The target is a calcineurin-like phosphoesterase from the Terrabacteria group: MSKVWFISDTHFFHTNIIKYCDRPFKDVEEMNETIIKNWNKTIKKEDKVFFLGDLFLGKQEVGKELVRRLNGNKVLIMGNHDKYSITYYLSLGFKEVYRYPILYKKFFLLSHEPIKFANGTPFLNIHGHIHNNGYRNDMEINENNYFNVSVENINYTPIDFMEIKKIRGFD

The starting design is a helical minibinder of 83 residues: SEERREIKAMFQLLMRVVDLERAYMEGVISREVLEERLDVTAEKLAELSEENRENVLEELKEEVQEEVFEYVERKVKEGLKKQ

A model of the two together, with the target as the first chain:
Amino acid sequence: MSKVWFISDTHFFHTNIIKYCDRPFKDVEEMNETIIKNWNKTIKKEDKVFFLGDLFLGKQEVGKELVRRLNGNKVLIMGNHDKYSITYYLSLGFKEVYRYPILYKKFFLLSHEPIKFANGTPFLNIHGHIHNNGYRNDMEINENNYFNVSVENINYTPIDFMEIKKIRGFD
Amino acid sequence: SEERREIKAMFQLLMRVVDLERAYMEGVISREVLEERLDVTAEKLAELSEENRENVLEELKEEVQEEVFEYVERKVKEGLKKQ
Repeated sequence: MSKVWFISDTHFFHTNIIKYCDRPFKDVEEMNETIIKNWNKTIKKEDKVFFLGDLFLGKQEVGKELVRRLNGNKVLIMGNHDKYSITYYLSLGFKEVYRYPILYKKFFLLSHEPIKFANGTPFLNIHGHIHNNGYRNDMEINENNYFNVSVENINYTPIDFMEIKKIRGFD
Repeated sequence: SEERREIKAMFQLLMRVVDLERAYMEGVISREVLEERLDVTAEKLAELSEENRENVLEELKEEVQEEVFEYVERKVKEGLKKQ
């Protein structure tokens, strides 16, 4: 059976992200290759992967070589650094590309940035963007309704949707 | 640490410029609001150490449109002259 995976904010080729987010890599080459290796060890060809934004830094040519190496049926929810057109990302091999949050299986709100919603609702917001930082205090959120899949929080390895559900009690 | 705090500020200020550019390009904010918010961001960039400020500006040059980069760079220079 094919699985569903989540990952976000890889920032491939972004040398400074290592310093900004205290990533445990000596250089961008090691970072890129480690994340690609983890991705392909985890995600099989038939699997679905939601990539919740901020894929890479660089010119369009960089993206084509990069995405070709990544297994799975990929869905992109564009982040701040995903600055090219929807048509471009589709041409890289993403099966779907969204410029906005989507609701997956009724209760899972998928977004690049965390989204505040009313307390007590049955939603789980699966998101990226904030990396290894905490949520803003003025959001006054219940963290049980949020799951941060920025790579810093998932050991630079895609995480199984079933595991996310188990951790947050949505199974 | 103080160094760790400034590194986080660098990233936050970088992301702020990227977010503002995107909001402007998508029609969510006016040109006047963009410039007003970039002025504030540039003031904070000017408060960084010279090395960290130059690193952020170099990265912005690659991340945003030339027009936005040149605006921010000019405002940073203006902020430095006031010091």

The site on the target includes a helical patch (N16, I17, K19, Y20 and C21) and loops bearing H14, L57, N80, H81, K83, H131 and N133. The binder faces it with helices 1 and 3. All structures and binding effects here are predictions from computer-built interfaces, not measurements. Each round alters the current lead, the best design so far, and is compared with it.

## Round 1: E59Q

Binder E59, on helix 3, hydrogen-bonds to target H14, N16 and Y20. What happens when E59Q keeps its size but removes its charge?

The calculation strongly disfavors the substitution, and the binder can no longer be placed reliably. Glutamine can also form hydrogen bonds, so the result suggests that this polar cluster prefers a charged acceptor.

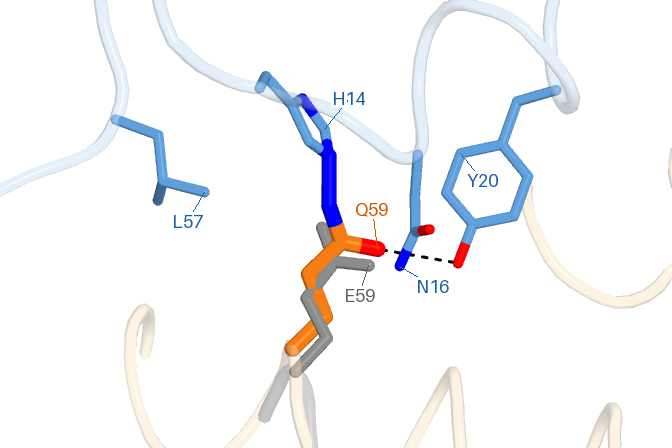
E59Q, with the old side chain in gray, the new one in orange, and target H14, N16, Y20 and L57 in blue. Only one of the repeated predictions is pictured each time, with dashes for its possible hydrogen bonds; the discussion ignores those that don't recur across predictions.

## Round 2: E59H

How does a polar ring, E59H, fare among the same target partners?

The modelled interaction gets much weaker, again without a dependable binding geometry. Histidine probably reproduces neither the charge nor the shape of a carboxylate.

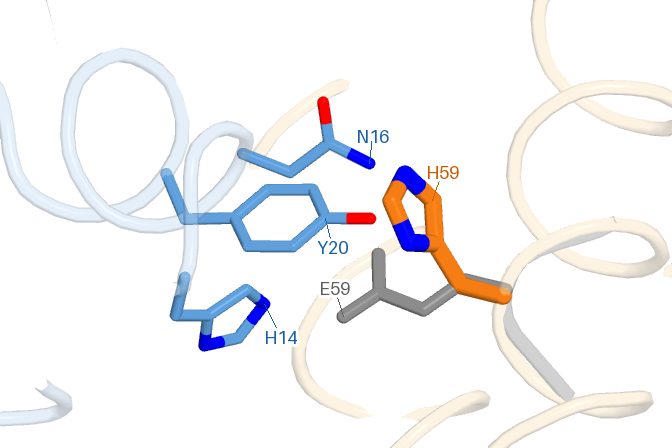
E59H overlaid on the earlier design's pose, beside target H14, N16 and Y20.

## Round 3: R4V/I7Q/F11Y

On binder helix 1, R4 hydrogen-bonds to the backbone of target K19, I7 rests against target K19 and Y20, and F11 sits among target I17, Y20, C21 and H131. What does R4V/I7Q/F11Y do?

It is predicted to destabilize the complex severely, leaving the binder's placement uncertain. Adding polar groups to a largely nonpolar contact may be costly, but no single substitution can be blamed.

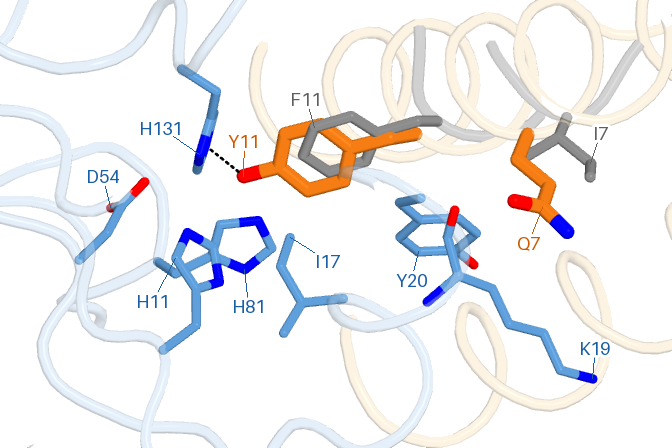
F11Y and I7Q, with target residues including I17, K19, Y20 and H131.

## Round 4: K8T/M10Q/F11I

Binder K8 grazes target N133, while binder M10 and F11 both lie against target Y20. Where does K8T/M10Q/F11I take the design?

The predicted effect is strongly negative, and no trustworthy arrangement emerges. This round and the previous one both replace F11, hinting that its phenyl ring matters, though neither tests it alone.

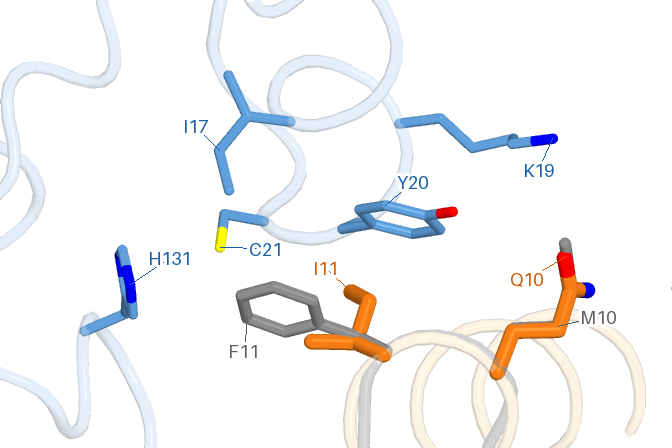
F11I and M10Q overlaid on the earlier design's pose, near target I17, Y20, C21 and H131.

## Round 5: E26Q

Farther along helix 1, binder E26 forms a salt bridge with target R99. What follows from neutralizing it with E26Q?

The modelled interaction is essentially unchanged, so the starting design remains the current lead. Q26 only brushes R99. The bridge may be worth little because water competes well for such charges.

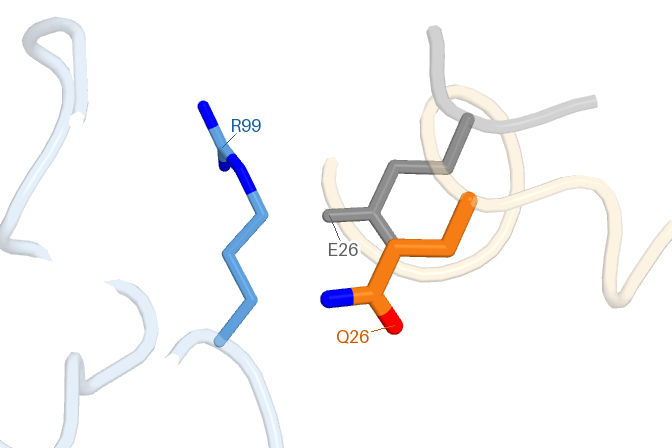
E26Q beside target R99.

## Round 6: E59D

Binder E59 reaches target H14, N16 and Y20. What if E59D shortens it by one carbon while keeping the charge?

The calculation favors this variant, which becomes the current lead. D59 retains the hydrogen bonds and now also fits against target N16. Elsewhere, binder L14 meets target Y20, and binder N52 hydrogen-bonds to target K19. The shorter acid plausibly lets the helices settle closer.

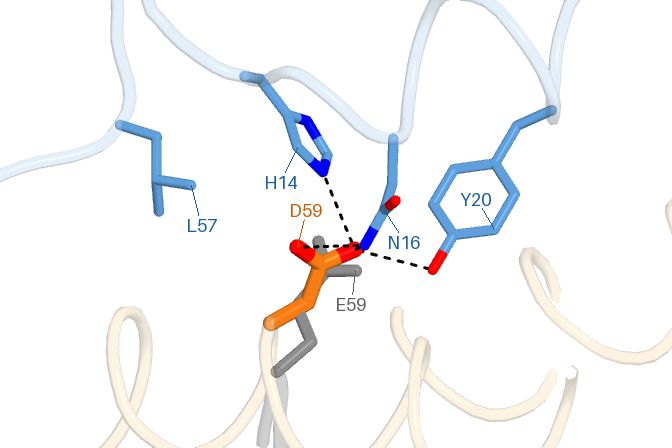
E59D among target H14, N16, Y20 and L57.

## Round 7: E63L

Binder E63, on helix 3, touches target L57 and H81, with a hydrogen bond to H81 and a backbone hydrogen bond to target K83. How does the nonpolar E63L compare?

The modelled interaction gets stronger, and L63 is carried forward. It gives up the hydrogen bonds but stays against L57 and H81. Those bonds may not have repaid the cost of pulling a charge partly out of water.

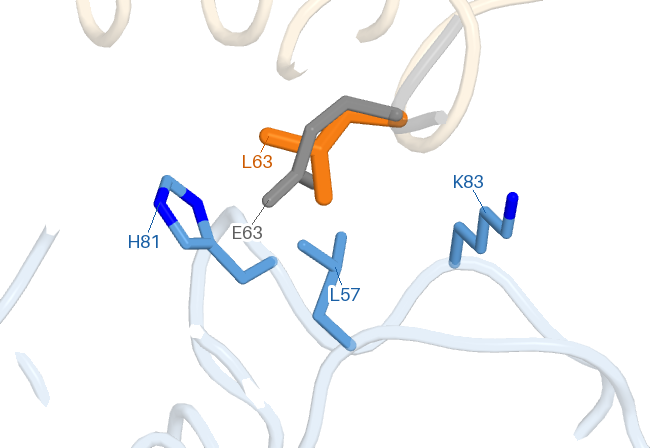
E63L with target L57, H81 and K83.

## Round 8: D19L

Binder D19, on helix 1, hydrogen-bonds to target N80 but lies near the like charge of target E113. Which way does D19L tip the balance?

The predicted effect is negative, so D19 stays. Leucine contacts N80 without hydrogen-bonding to it. Losing the polar interaction apparently outweighs any relief from repulsion.

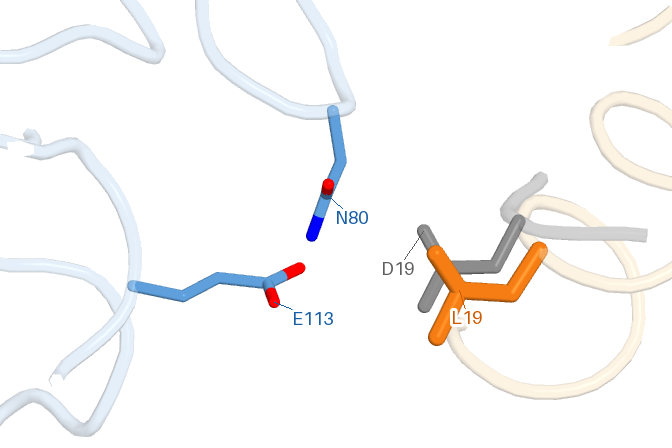
D19L near target N80 and E113.

## Round 9: V18T/E26S/D59V

Binder V18 leans on target N80, binder E26 now skims target Y100, and binder D59 bonds to target H14, N16 and Y20. What comes of V18T/E26S/D59V?

The combination is heavily disfavored by the calculation, which finds no convincing placement. Valine's side chain cannot hydrogen-bond, making D59V the likeliest cause, although the other substitutions may contribute.

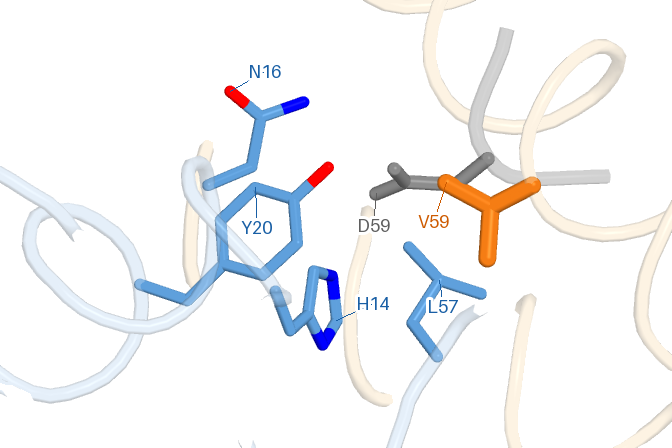
D59V with target H14, N16, Y20 and L57.

## Round 10: M10A

Binder M10 lies against target Y20. What happens when M10A trims it to a methyl group?

The substitution is predicted to stabilize the complex greatly and joins the current lead. A10 has no persistent contact with the target, while binder E51 gains a salt bridge to target K19. Methionine may have crowded this patch, though the contacts alone do not explain so large an effect.

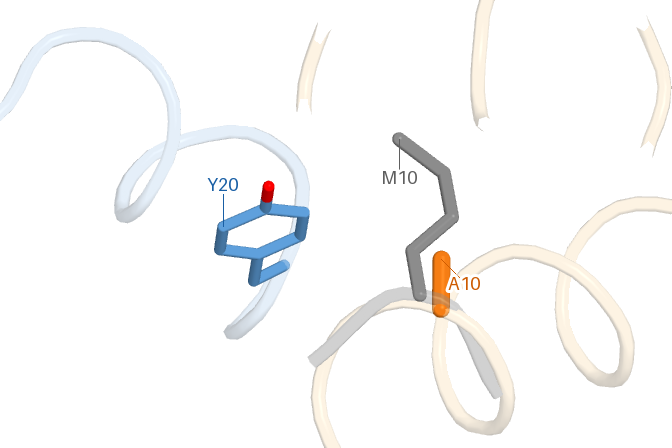
M10A beside target Y20.

## Round 11: K8F/N55E/L63I

Binder K8 lightly contacts target N133. On helix 3, N55 rests on target N16 with a backbone hydrogen bond, and L63 meets target L57 and H81. How does K8F/N55E/L63I fare?

The modelled interaction gets weaker, and the set is dropped. F8 lies against N133, E55 trades the backbone bond for a salt bridge to target K19, and I63 keeps leucine's partners. These contacts reveal no clear culprit.

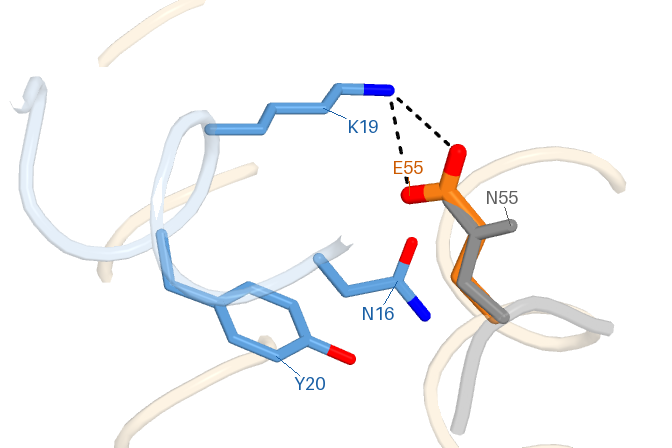
N55E with target N16, K19 and Y20.

## Round 12: L14K

Binder L14, on helix 1, sits against target Y20. What does introducing a charge with L14K do?

It is disfavored by the calculation, and leucine is retained. K14 hydrogen-bonds to target H81, and binder M15 gains contact with target N80. These gains probably fail to cover the lost nonpolar contact and the cost of partly burying a charge.

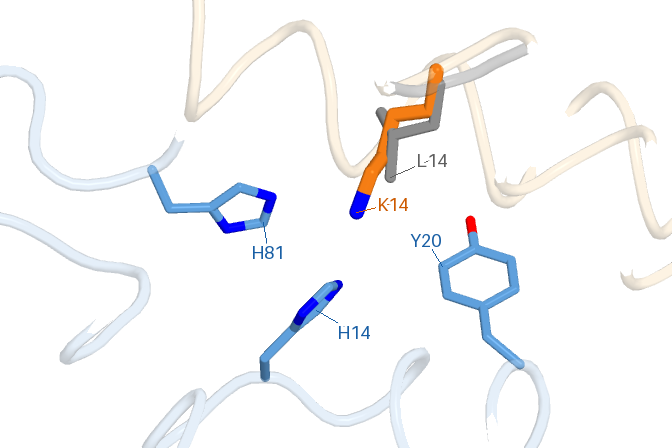
L14K among target H14, Y20 and H81.

## Round 13: M15D/V18L/R22K

On binder helix 1, M15 loosely contacts target N80, H81 and H129, V18 rests on target N80 and H81, and R22 hydrogen-bonds to the backbone of target G79. What is the net effect of M15D/V18L/R22K?

The predicted effect is positive, and all three enter the current lead. D15 hydrogen-bonds to N80 and H81, L18 lies against H81, and K22 makes no lasting contact. Binder K8 gains a hydrogen bond to target N133, while binder L14 and L63 lose contact with target Y20 and H81, respectively. Better polar pairing at position 15 is a plausible reason, but its share is not isolated.

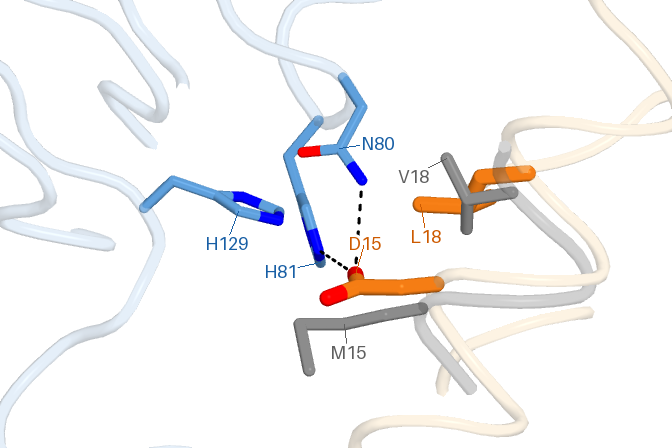
M15D and V18L with target N80, H81 and H129.

## Round 14: V56I/D59E/L63E

On binder helix 3, V56 just reaches target Y20, D59 bonds to target H14, N16 and Y20, and L63 touches target L57. What happens with V56I/D59E/L63E?

The modelled interaction becomes far weaker. I56 sits against Y20, E59 keeps the hydrogen bonds, and E63 bonds to target H81. However, binder N52 loses its bond to target K19, and binder N55 parts from target N16. Larger side chains may hold helix 3 away from the surface.

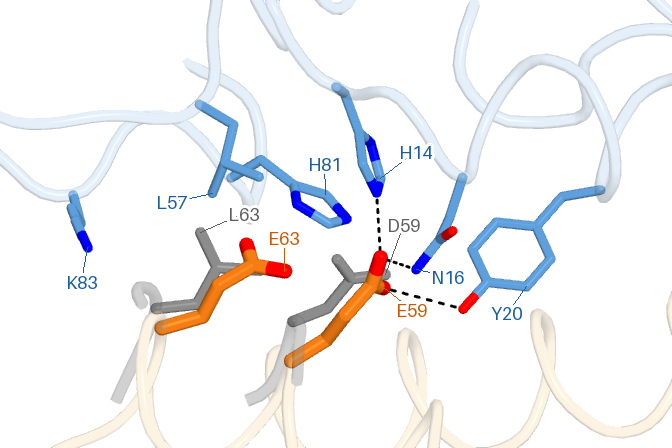
D59E and L63E, with target residues including H14, N16, Y20, L57 and H81.

## Round 15: D15N

Binder D15 hydrogen-bonds to target N80 and H81. How does the neutral amide, D15N, compare?

The calculation ranks the two about equally, and D15 stays. N15 makes the same bonds, and binder L14 regains contact with target Y20. Hydrogen bonding here seems not to require a charge.

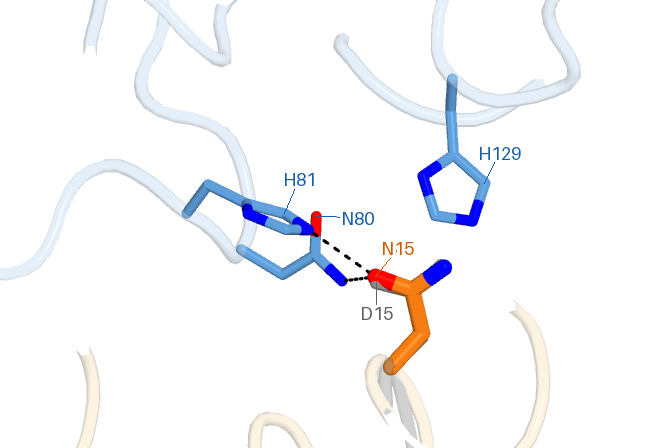
D15N near target N80, H81 and H129.

## Round 16: N55R

Binder N55 lies on target N16 and shares a backbone hydrogen bond with it. What does a long, positive side chain, N55R, change?

The predicted effect is about neutral, leaving the current lead in place. R55 spreads over target N16, K19 and Y20, and binder L14 again meets Y20. Arginine also brings like charge near K19, which loses its bonds to binder E51 and N52. The gains and losses may cancel.

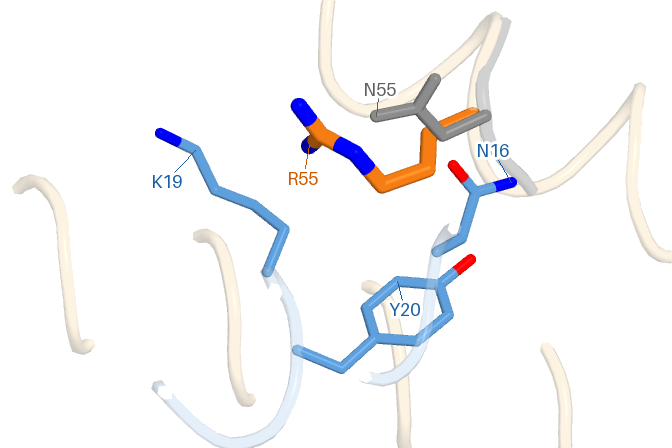
N55R with target N16, K19 and Y20.

## Round 17: N55S

And what if the same asparagine, against target N16, shrinks through N55S?

The modelled interaction holds roughly steady, so N55 is kept. S55 preserves the backbone bond and hydrogen-bonds to target K19. Binder R4 gains packing against target D22, while binder K8 loses its bond to target N133. Position 55 appears tolerant of size.

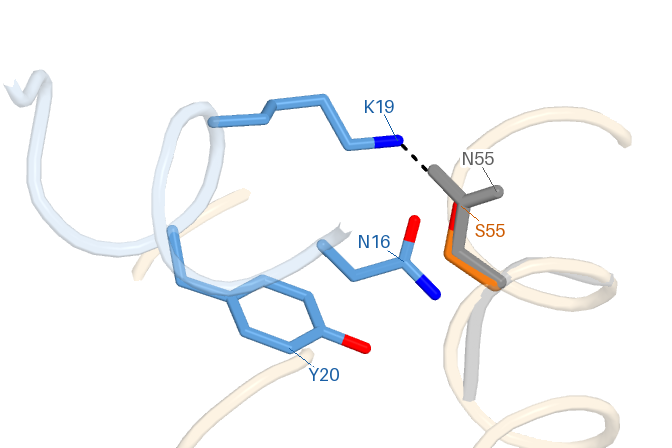
N55S beside target N16, K19 and Y20.

## Round 18: D59E

Binder D59 hydrogen-bonds to target H14, N16 and Y20. What does D59E do on its own?

It is predicted to destabilize the complex sharply. E59 keeps those bonds, but target N16 loses its backbone bond with binder N55 and its hydrogen bond with binder E58. The extra carbon probably displaces these neighbors, and could account for much of the loss in round 14.

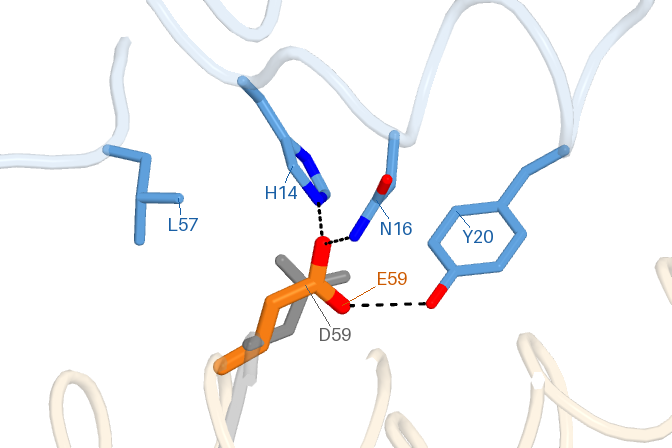
D59E among target H14, N16, Y20 and L57.

## What the predictions favor

The best design overall comes from round 13, carries M10A/M15D/V18L/R22K/E59D/E63L, and is strongly favored over the start by the calculation, with a confidently modelled interface: SEERREIKAAFQLLDRVLDLEKAYMEGVISREVLEERLDVTAEKLAELSEENRENVLEDLKELVQEEVFEYVERKVKEGLKKQ

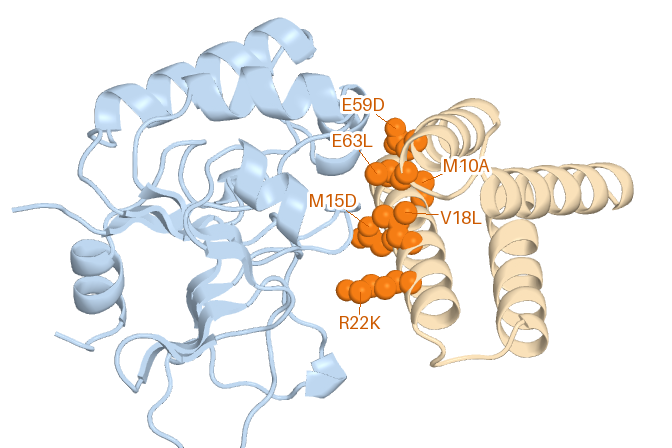
The whole final complex, with the target in pale blue, the binder in pale orange, and side chains that differ from the start as orange spheres.

On binder helix 3, the predictions most clearly favor aspartate at 59, a short acid facing target H14, N16 and Y20. They prefer leucine to glutamate at 63, beside target L57. Polar binder residues at 51, 52, 55 and 58 engage target N16 and K19, with some freedom at 55.

On helix 1, they favor a small residue at 10 and leucine over lysine at 14. Nonpolar I7 and F11 cover the patch around target Y20, while a hydrogen-bonding aspartate or asparagine at 15 and leucine at 18 face the target's N80–H81 loop, though the advantage of these choices is inferred from combined substitutions. Aspartate is preferred to leucine at 19, even though its bond to target N80 is absent from the final model. The charge at binder position 26 appears dispensable.

The predictions argue against lengthening or neutralizing the acid at 59, restoring methionine's bulk at 10, or putting the tested charges at 14 and 63. They favor side chains that suit their own partners while leaving room for their neighbors to reach the target.